Interviewer: The starting design is an 83-residue helical minibinder, and its target is a gamma-glutamylcyclotransferase family protein from Sphaerotilaceae.

Target sequence: MSALIFTYGTLKAGFRNQHWNEGERVPGVFETLVPLPLYVIGPRHLPWLLELPGQGLRVQGELYRVDAAGLARMDELEQVDEPLWYRRAPLQVRGSDGRVWDCEVYFGCATRWAQEQVHLGPLAAYTQEHAAQRERALALGPTDSQKPRPPRRMHAEDGNSRD

Starting binder: MREEEREVEKIKEEIRAIFSEILELLRKLYNKGNEEVPEFSKEFLEILKAFAESDDSDLEQLRKVHSIAKRIEDKLKKAVKKN

The predicted pose of the binder on its target:
Amino acid sequence: MSALIFTYGTLKAGFRNQHWNEGERVPGVFETLVPLPLYVIGPRHLPWLLELPGQGLRVQGELYRVDAAGLARMDELEQVDEPLWYRRAPLQVRGSDGRVWDCEVYFGCATRWAQEQVHLGPLAAYTQEHAAQRERALALGPTDSQKPRPPRRMHAEDGNSRD
Amino acid sequence: MREEEREVEKIKEEIRAIFSEILELLRKLYNKGNEEVPEFSKEFLEILKAFAESDDSDLEQLRKVHSIAKRIEDKLKKAVKKN
């Protein structure tokens, strides 16, 4: 038995948590069929995709075929058993050839989004520059500014600002 | 322990419970192909932002957020029944 998992954050090839992803990559680049809001939140600068279809942007990512053991490892990383963290749920994505795929994705809890500071978003893609910001934040630990705040830039589609 | 702090935490817990219910209703509507989901998502995102921007000491504002969230929940419950 296998599942198709759409990854948009640190599970992607070349990102920090790639080694938790033992899936077989489906060739190509994929995007969500409908717009969804992707943010970077909290003291750990977590990539956080909200299950709010029609809001945000079409999110770019990678698609992986994952067996049951691999899925269990991904679920462990994403802490699906913890309240208000990630939740795995169905999603449709489209490849560059126009094919629509039924898969699953890890959505971040919307109520945690409302409790955490929003650093970036809505984004169309989580990039290596965003990952560098996360690595710096992890090295420094949590900040005292834990309450969510509006993004500081008006043009947040491309992500980071020069603040 | 301050009574205002207990009241703030209580109403925030109630708001979070309403948000969880709204999310479940949105998922049901989306899975059924309901065409109003983008507008419902917009309304929910707006109240999420209002909650995020609420001052913990402003109980009147939190009560307003609670009331709006409840109205959104009721709207979505009606939409689920129509589908």

How does it sit?

Designer: The structures here are computed, so every binding effect is a prediction rather than a measurement. Helix 2 makes most of the contact. Its Phe44, Leu45, Leu48, Lys49 and Ala52 cover a largely nonpolar patch formed by the target's Leu52, Ala110, Trp113 and Ala114. The binder's Ser41 hydrogen-bonds to the backbone of target Pro53, and its Pro38 makes a backbone hydrogen bond to target Gln55. From helix 1, Tyr30 rests on Pro53, while Glu24 and Arg27 form salt bridges with the target's Arg87 and Glu51, respectively.

Interviewer: Would the Glu53Lys mutation hurt the binder's grip on the target?

Designer: No, predicted binding holds steady. This helix 2 position has no lasting target contact with either charge. The starting design remains the incumbent, the best so far, on which each step builds.

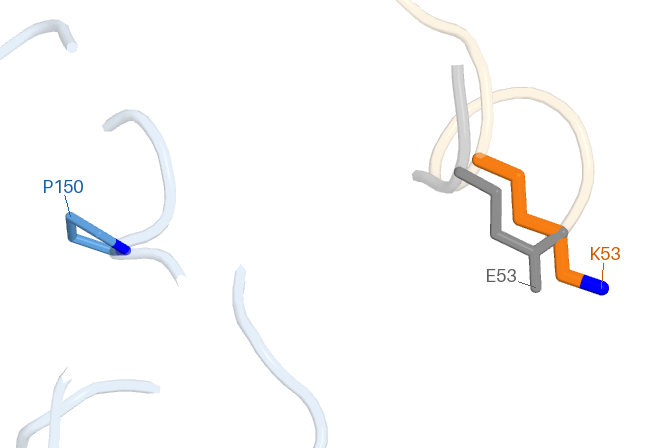
Glu53Lys near target Pro150, with the old side chain gray, the new one orange and the target blue. Each close-up shows one of several predicted models, with close polar atoms joined by dashes; the text goes by what most predictions agree on, which may be fewer bonds.

Interviewer: I'm tempted to drop the variant with Arg16Asn, Leu48Met and Ala52Tyr. Would that mean missing a better binder?

Designer: No, drop it; predicted binding declines. In helix 1, residue 16 still brushes target Thr111 but no longer Gln115. Met48 trades target Trp113 for Leu52, and Tyr52 adds packing and a backbone hydrogen bond at target Thr111. Losing the Trp113 contact may outweigh those additions, but the mutations can't be separated.

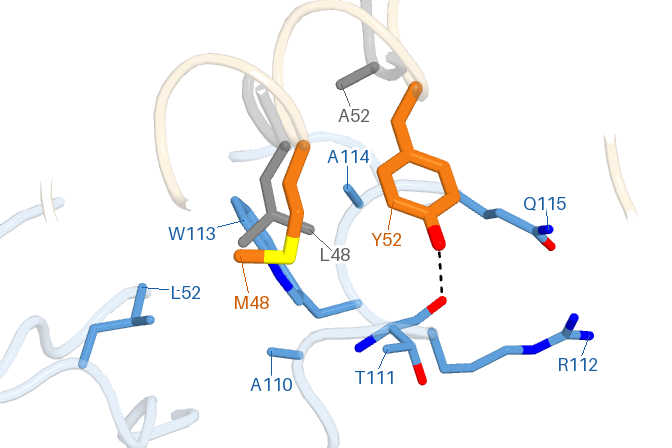
Leu48Met and Ala52Tyr beside target Leu52, Ala110, Thr111, Trp113 and Ala114.

Interviewer: Would Ala52Leu with Glu53Asp hurt how this binder sticks?

Designer: Yes, it's predicted to hurt badly, with no reliable placement on the target. The binder's Ala52 lies against target Ala114, while its Glu53 has no stable partner. I suspect leucine is too bulky there, though aspartate also favors helices less than glutamate does.

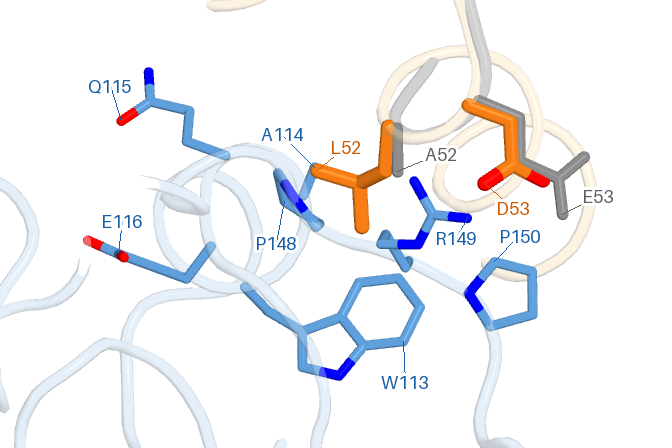
Ala52Leu and Glu53Asp overlaid on the incumbent's pose, near target Trp113, Ala114 and Gln115.

Interviewer: Say we engineer in Arg16Tyr, Leu48Phe and Asp55Glu. Gain, loss, or no real change?

Designer: A large predicted loss, and the binding position becomes uncertain. In the incumbent, Arg16 only grazes the target and Asp55 sits in a loop without lasting contact. Leu48 fits against target Ala110 and Trp113, where a rigid ring might not, so it's my main suspect.

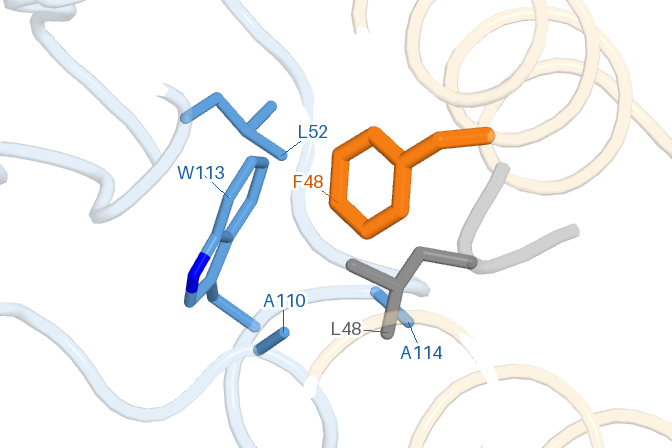
Leu48Phe with target Leu52, Ala110, Trp113 and Ala114.

Interviewer: What happens when the binder carries Glu24Arg, Ser41Thr and Asp55Asn?

Designer: Predicted binding deteriorates sharply, leaving no convincing docked arrangement. Glu24Arg replaces the salt-bridge partner of target Arg87 with a like charge. Thr41 keeps a hydroxyl but adds a methyl where serine nestles against target Leu52 and Pro53. Either seems a likelier cause than the loop mutation.

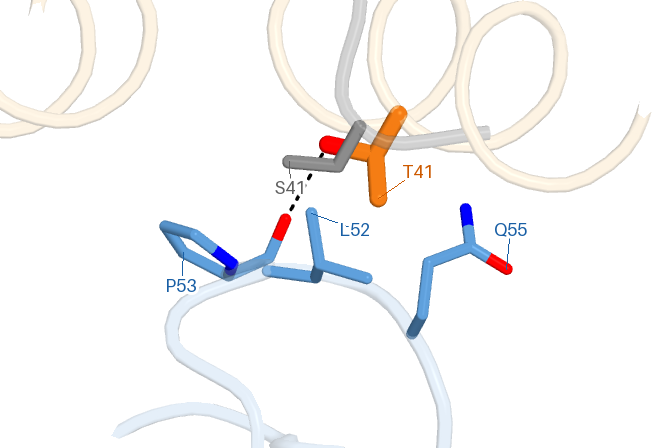
Ser41Thr beside target Leu52, Pro53 and Gln55.

Interviewer: Would Glu3Arg loosen the grip?

Designer: No, it should hold steady in the model. Residue 3, at the start of helix 1, is clear of the target before and after. The incumbent stays.

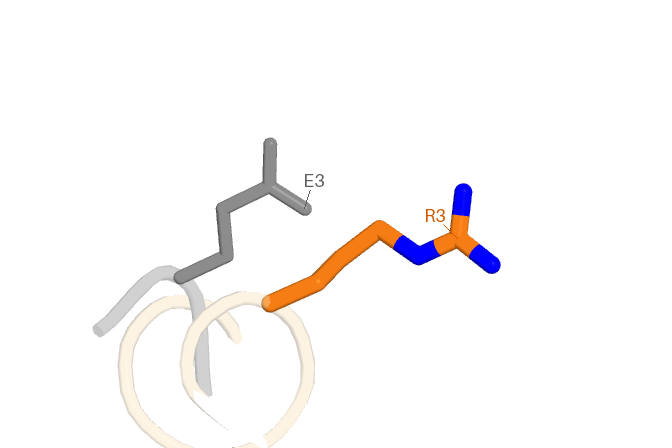
Glu3Arg, with no target residue close enough to show.

Interviewer: Would skipping Leu26Ile with Ala52Ser mean missing a better binder?

Designer: Yes, keep it; it's predicted to bind better and becomes the incumbent. In helix 1, Leu26 only skims target Leu52, while Ile26 also brushes Glu51 and Pro53. Ser52 stays small and keeps the contact with target Ala114, and the binder's Leu23 now meets Ala110. The fit may be subtly better, but these modest changes don't reveal which mutation helps.

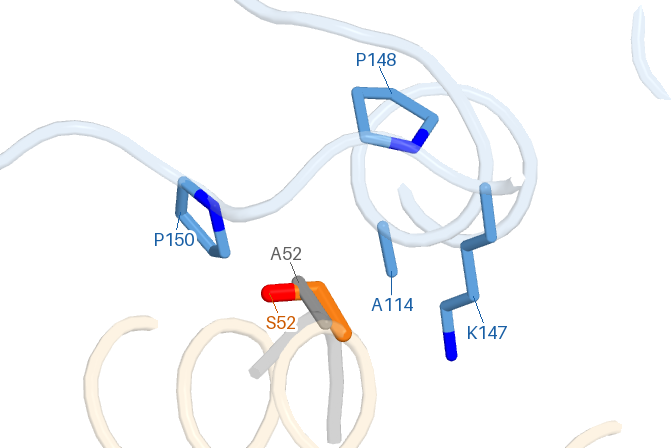
Ala52Ser near target Ala114, Lys147, Pro148 and Pro150.

Interviewer: Would Arg27Phe, Ser41Ala and Leu48His together hurt?

Designer: Yes, severely by prediction; no trustworthy pose emerges. Phe27 cannot make the salt bridge to target Glu51, Ala41 lacks the hydroxyl that bonds to Pro53, and His48 brings a polar ring to the nonpolar patch. Any of them could be responsible.

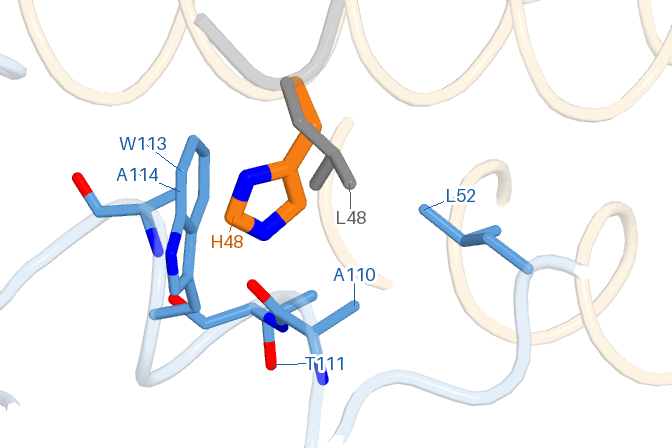
Leu48His overlaid on the incumbent's pose, with target Leu52, Ala110 and Trp113.

Interviewer: Say we introduce Arg16Phe, Glu21Gln and Lys82Asn. Gain, loss, or neither?

Designer: A predicted gain, and all three carry forward. Phe16 settles against target Thr111 and Gln115, which arginine only grazes. The pose shifts, bringing the binder's Leu48 and Phe51 onto target Ala114. Residue 21 in helix 1 and residue 82 in helix 3 stay out of contact, so the ring is the likeliest contributor, though it isn't tested alone. The similar Tyr16 fares badly in the earlier step, perhaps because Leu48Phe accompanies it.

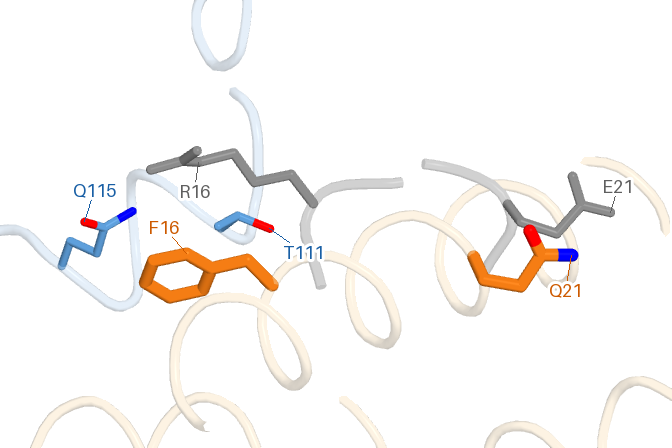
Arg16Phe and Glu21Gln, with target Thr111 and Gln115.

Interviewer: What happens to binding with Leu23Gln?

Designer: It probably improves, according to the model, making this the incumbent. The helix 1 leucine leans on target Ala110, whereas glutamine hydrogen-bonds to the backbone of target Glu51. This mutation comes alone, so it earns the credit. I infer that an amide able to reach the loop's backbone is worth more here than a small hydrophobic contact.

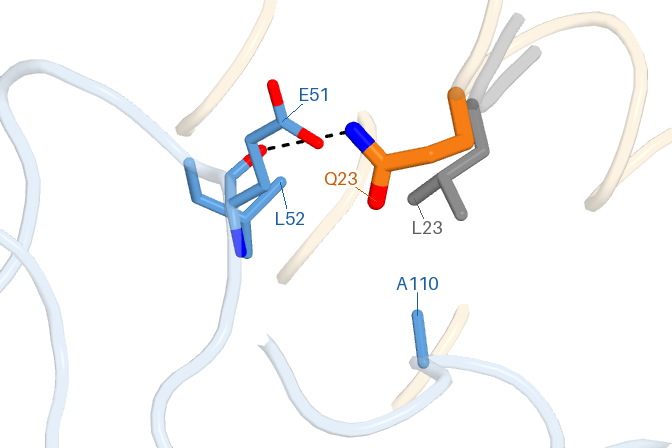
Leu23Gln among target Glu51, Leu52 and Ala110.

Interviewer: Would Arg27Ile with Leu48Ile hurt the binder's grip?

Designer: Yes, it's expected to weaken binding. Ile27 still touches target Glu51 but cannot pair with its charge. Ile48, branching closer to the backbone than leucine, keeps target Trp113 and Ala114 but loses Ala110. Either loss could matter, and the incumbent stands.

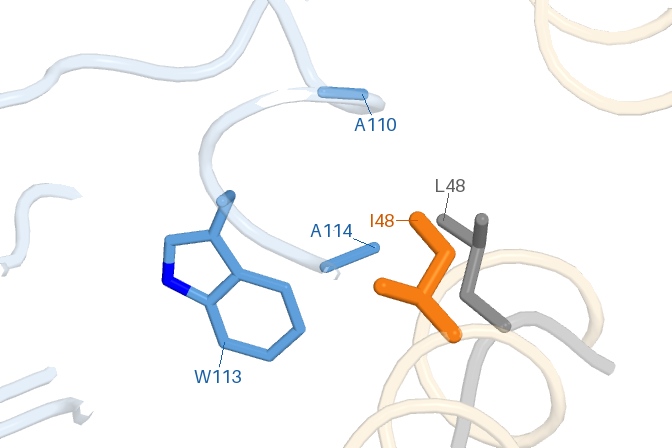
Leu48Ile with target Ala110, Trp113 and Ala114.

Interviewer: If I leave out Ile26Arg with Lys49Trp, do I miss a better binder?

Designer: No, leave it out; predicted binding declines. Arg26 gains a salt bridge and backbone hydrogen bond with target Glu51. Trp49 keeps target Trp113 and adds Tyr39 and Val118. But the binder's Gln23 and Pro38 lose their hydrogen bonds, and Leu48 leaves Ala114. The new contacts appear to come at the expense of more useful ones.

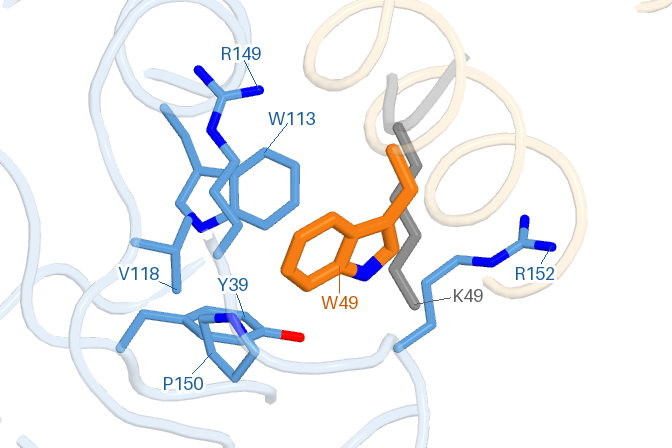
Lys49Trp near target Tyr39, Trp113 and Val118.

Interviewer: Would Glu53Lys hurt on the present incumbent?

Designer: No, the prediction shows no real effect. Lys53 again finds no lasting partner. Its neighbor Ser52 gains a hydrogen bond to the backbone of target Ala114, without evident benefit, so the mutation isn't kept.

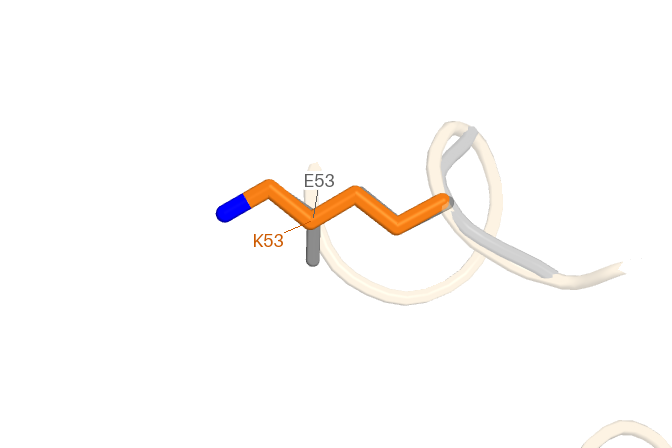
Glu53Lys, with no target residue near enough to appear.

Interviewer: Say we build in Glu3Arg and Ile47Thr. Gain, loss, or no real change?

Designer: No real change is predicted, and neither carries forward. Residue 47 lies in helix 2 next to Leu48, but like residue 3, it doesn't engage the target with either side chain.

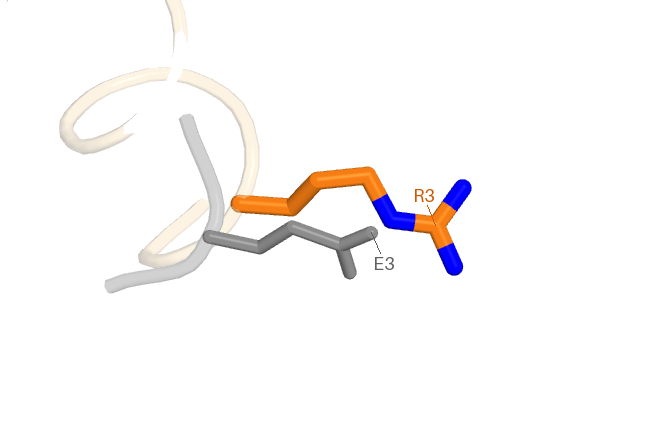
Glu3Arg, without any target residue in range.

Interviewer: What happens when the binder carries Lys42Gly, Glu43Gln and Ile68Gln?

Designer: Modeled binding stays level, so the incumbent stays too. Lys42 lies against target Gln55, which glycine scarcely reaches, suggesting that this contact contributes little. Residue 43 in helix 2 and residue 68 in helix 3 have no stable target contact either way.

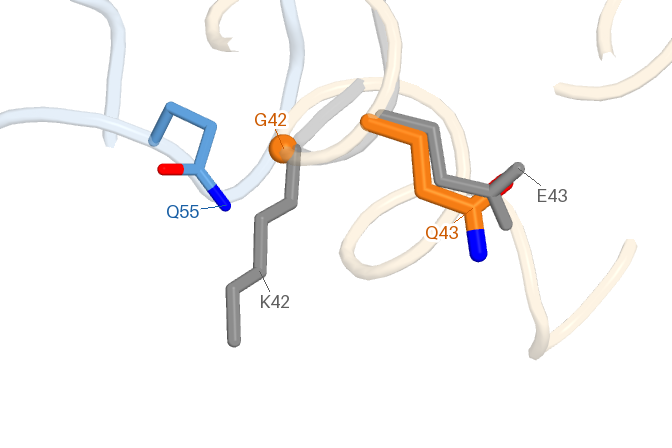
Lys42Gly and Glu43Gln near target Gln55.

Interviewer: Would Phe44Met weaken the hold on the target?

Designer: No, binding is expected to hold steady. Methionine keeps target Leu52 but gives up Ala110, while the binder's Gln23 adds packing against Glu51. A flexible hydrophobic chain seems to serve about as well as the ring. The incumbent keeps Phe44.

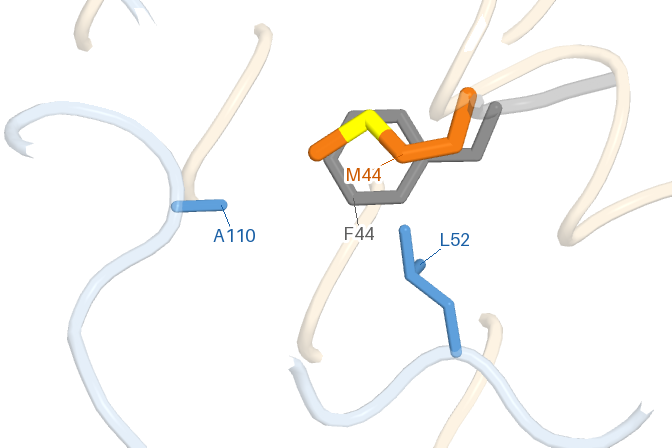
Phe44Met with target Leu52 and Ala110.

Interviewer: I'm tempted to set aside Gln23Lys with Ser41Phe. Would I lose a better binder?

Designer: No, predicted binding falls steeply, and the binder has no dependable position. Both mutations replace residues that hydrogen-bond to the target's backbone, at Glu51 and Pro53 respectively. Phenylalanine probably overfills serine's space, though lysine may share the blame.

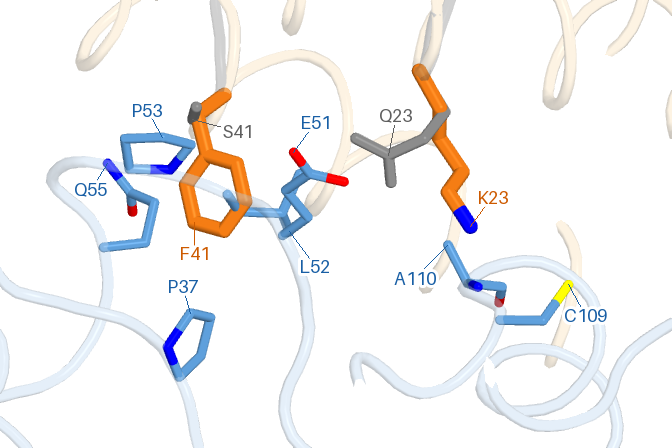
Gln23Lys and Ser41Phe overlaid on the incumbent's pose, near target Glu51, Leu52, Pro53 and Gln55.

Interviewer: Would Arg27Tyr with Leu45Phe hurt how the binder sticks?

Designer: Yes, it's predicted to hurt greatly. Tyr27 abandons target Glu51 for Pro53, Phe107 and a hydrogen bond to the backbone of Pro90. Phe45 keeps leucine's partners and adds target Pro37, Tyr39 and Leu50, while the binder's Leu48 loses Ala114. The missing salt bridge or disturbed packing may contribute, but the contacts don't fully explain so large a drop.

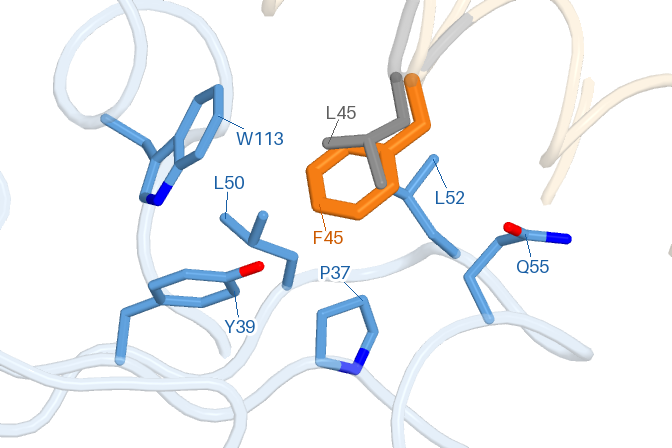
Leu45Phe among target Pro37, Tyr39, Leu50, Leu52, Gln55 and Trp113.

Interviewer: Which design comes out best overall?

Designer: The incumbent carrying Arg16Phe, Glu21Gln, Leu23Gln, Leu26Ile, Ala52Ser and Lys82Asn. It's predicted to bind far better than the start, with a confidently modeled interface.

Final binder: MREEEREVEKIKEEIFAIFSQIQELIRKLYNKGNEEVPEFSKEFLEILKAFSESDDSDLEQLRKVHSIAKRIEDKLKKAVKNN

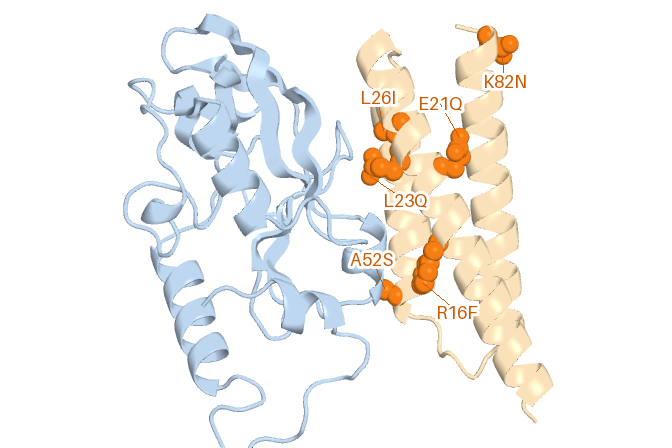
The whole final complex, with the target pale blue, the binder pale orange and side chains that differ from the start as orange spheres.

Interviewer: What does this target want from a binder?

Designer: The predictions favor a closely fitted hydrophobic face on helix 2. Binder Phe44, Leu45, Leu48 and Phe51 cover the target's Leu52, Ala110, Trp113 and Ala114. Methionine is tolerated at 44, but leucine looks safest at 45 and 48, and a small residue such as serine at 52. Nearby, Phe16 appears to suit the target's Thr111 and Gln115.

Along the target's loop from Glu51 to Gln55, they favor precise polar contacts: binder Gln23 to the Glu51 backbone, Arg27 to its charge, Ser41 to the Pro53 backbone, and the Pro38 backbone to Gln55. The binder's Tyr30 and Val37 add packing on Pro53.

They argue against replacing binder Arg27, Ser41 or Leu48, since every variant that does so is predicted to bind worse, although always alongside other mutations. Changing the charge at binder positions 3 or 53 offers little. Above all, the predictions discourage adding bulk for new contacts when it costs the existing hydrogen bonds, salt bridge or snug packing.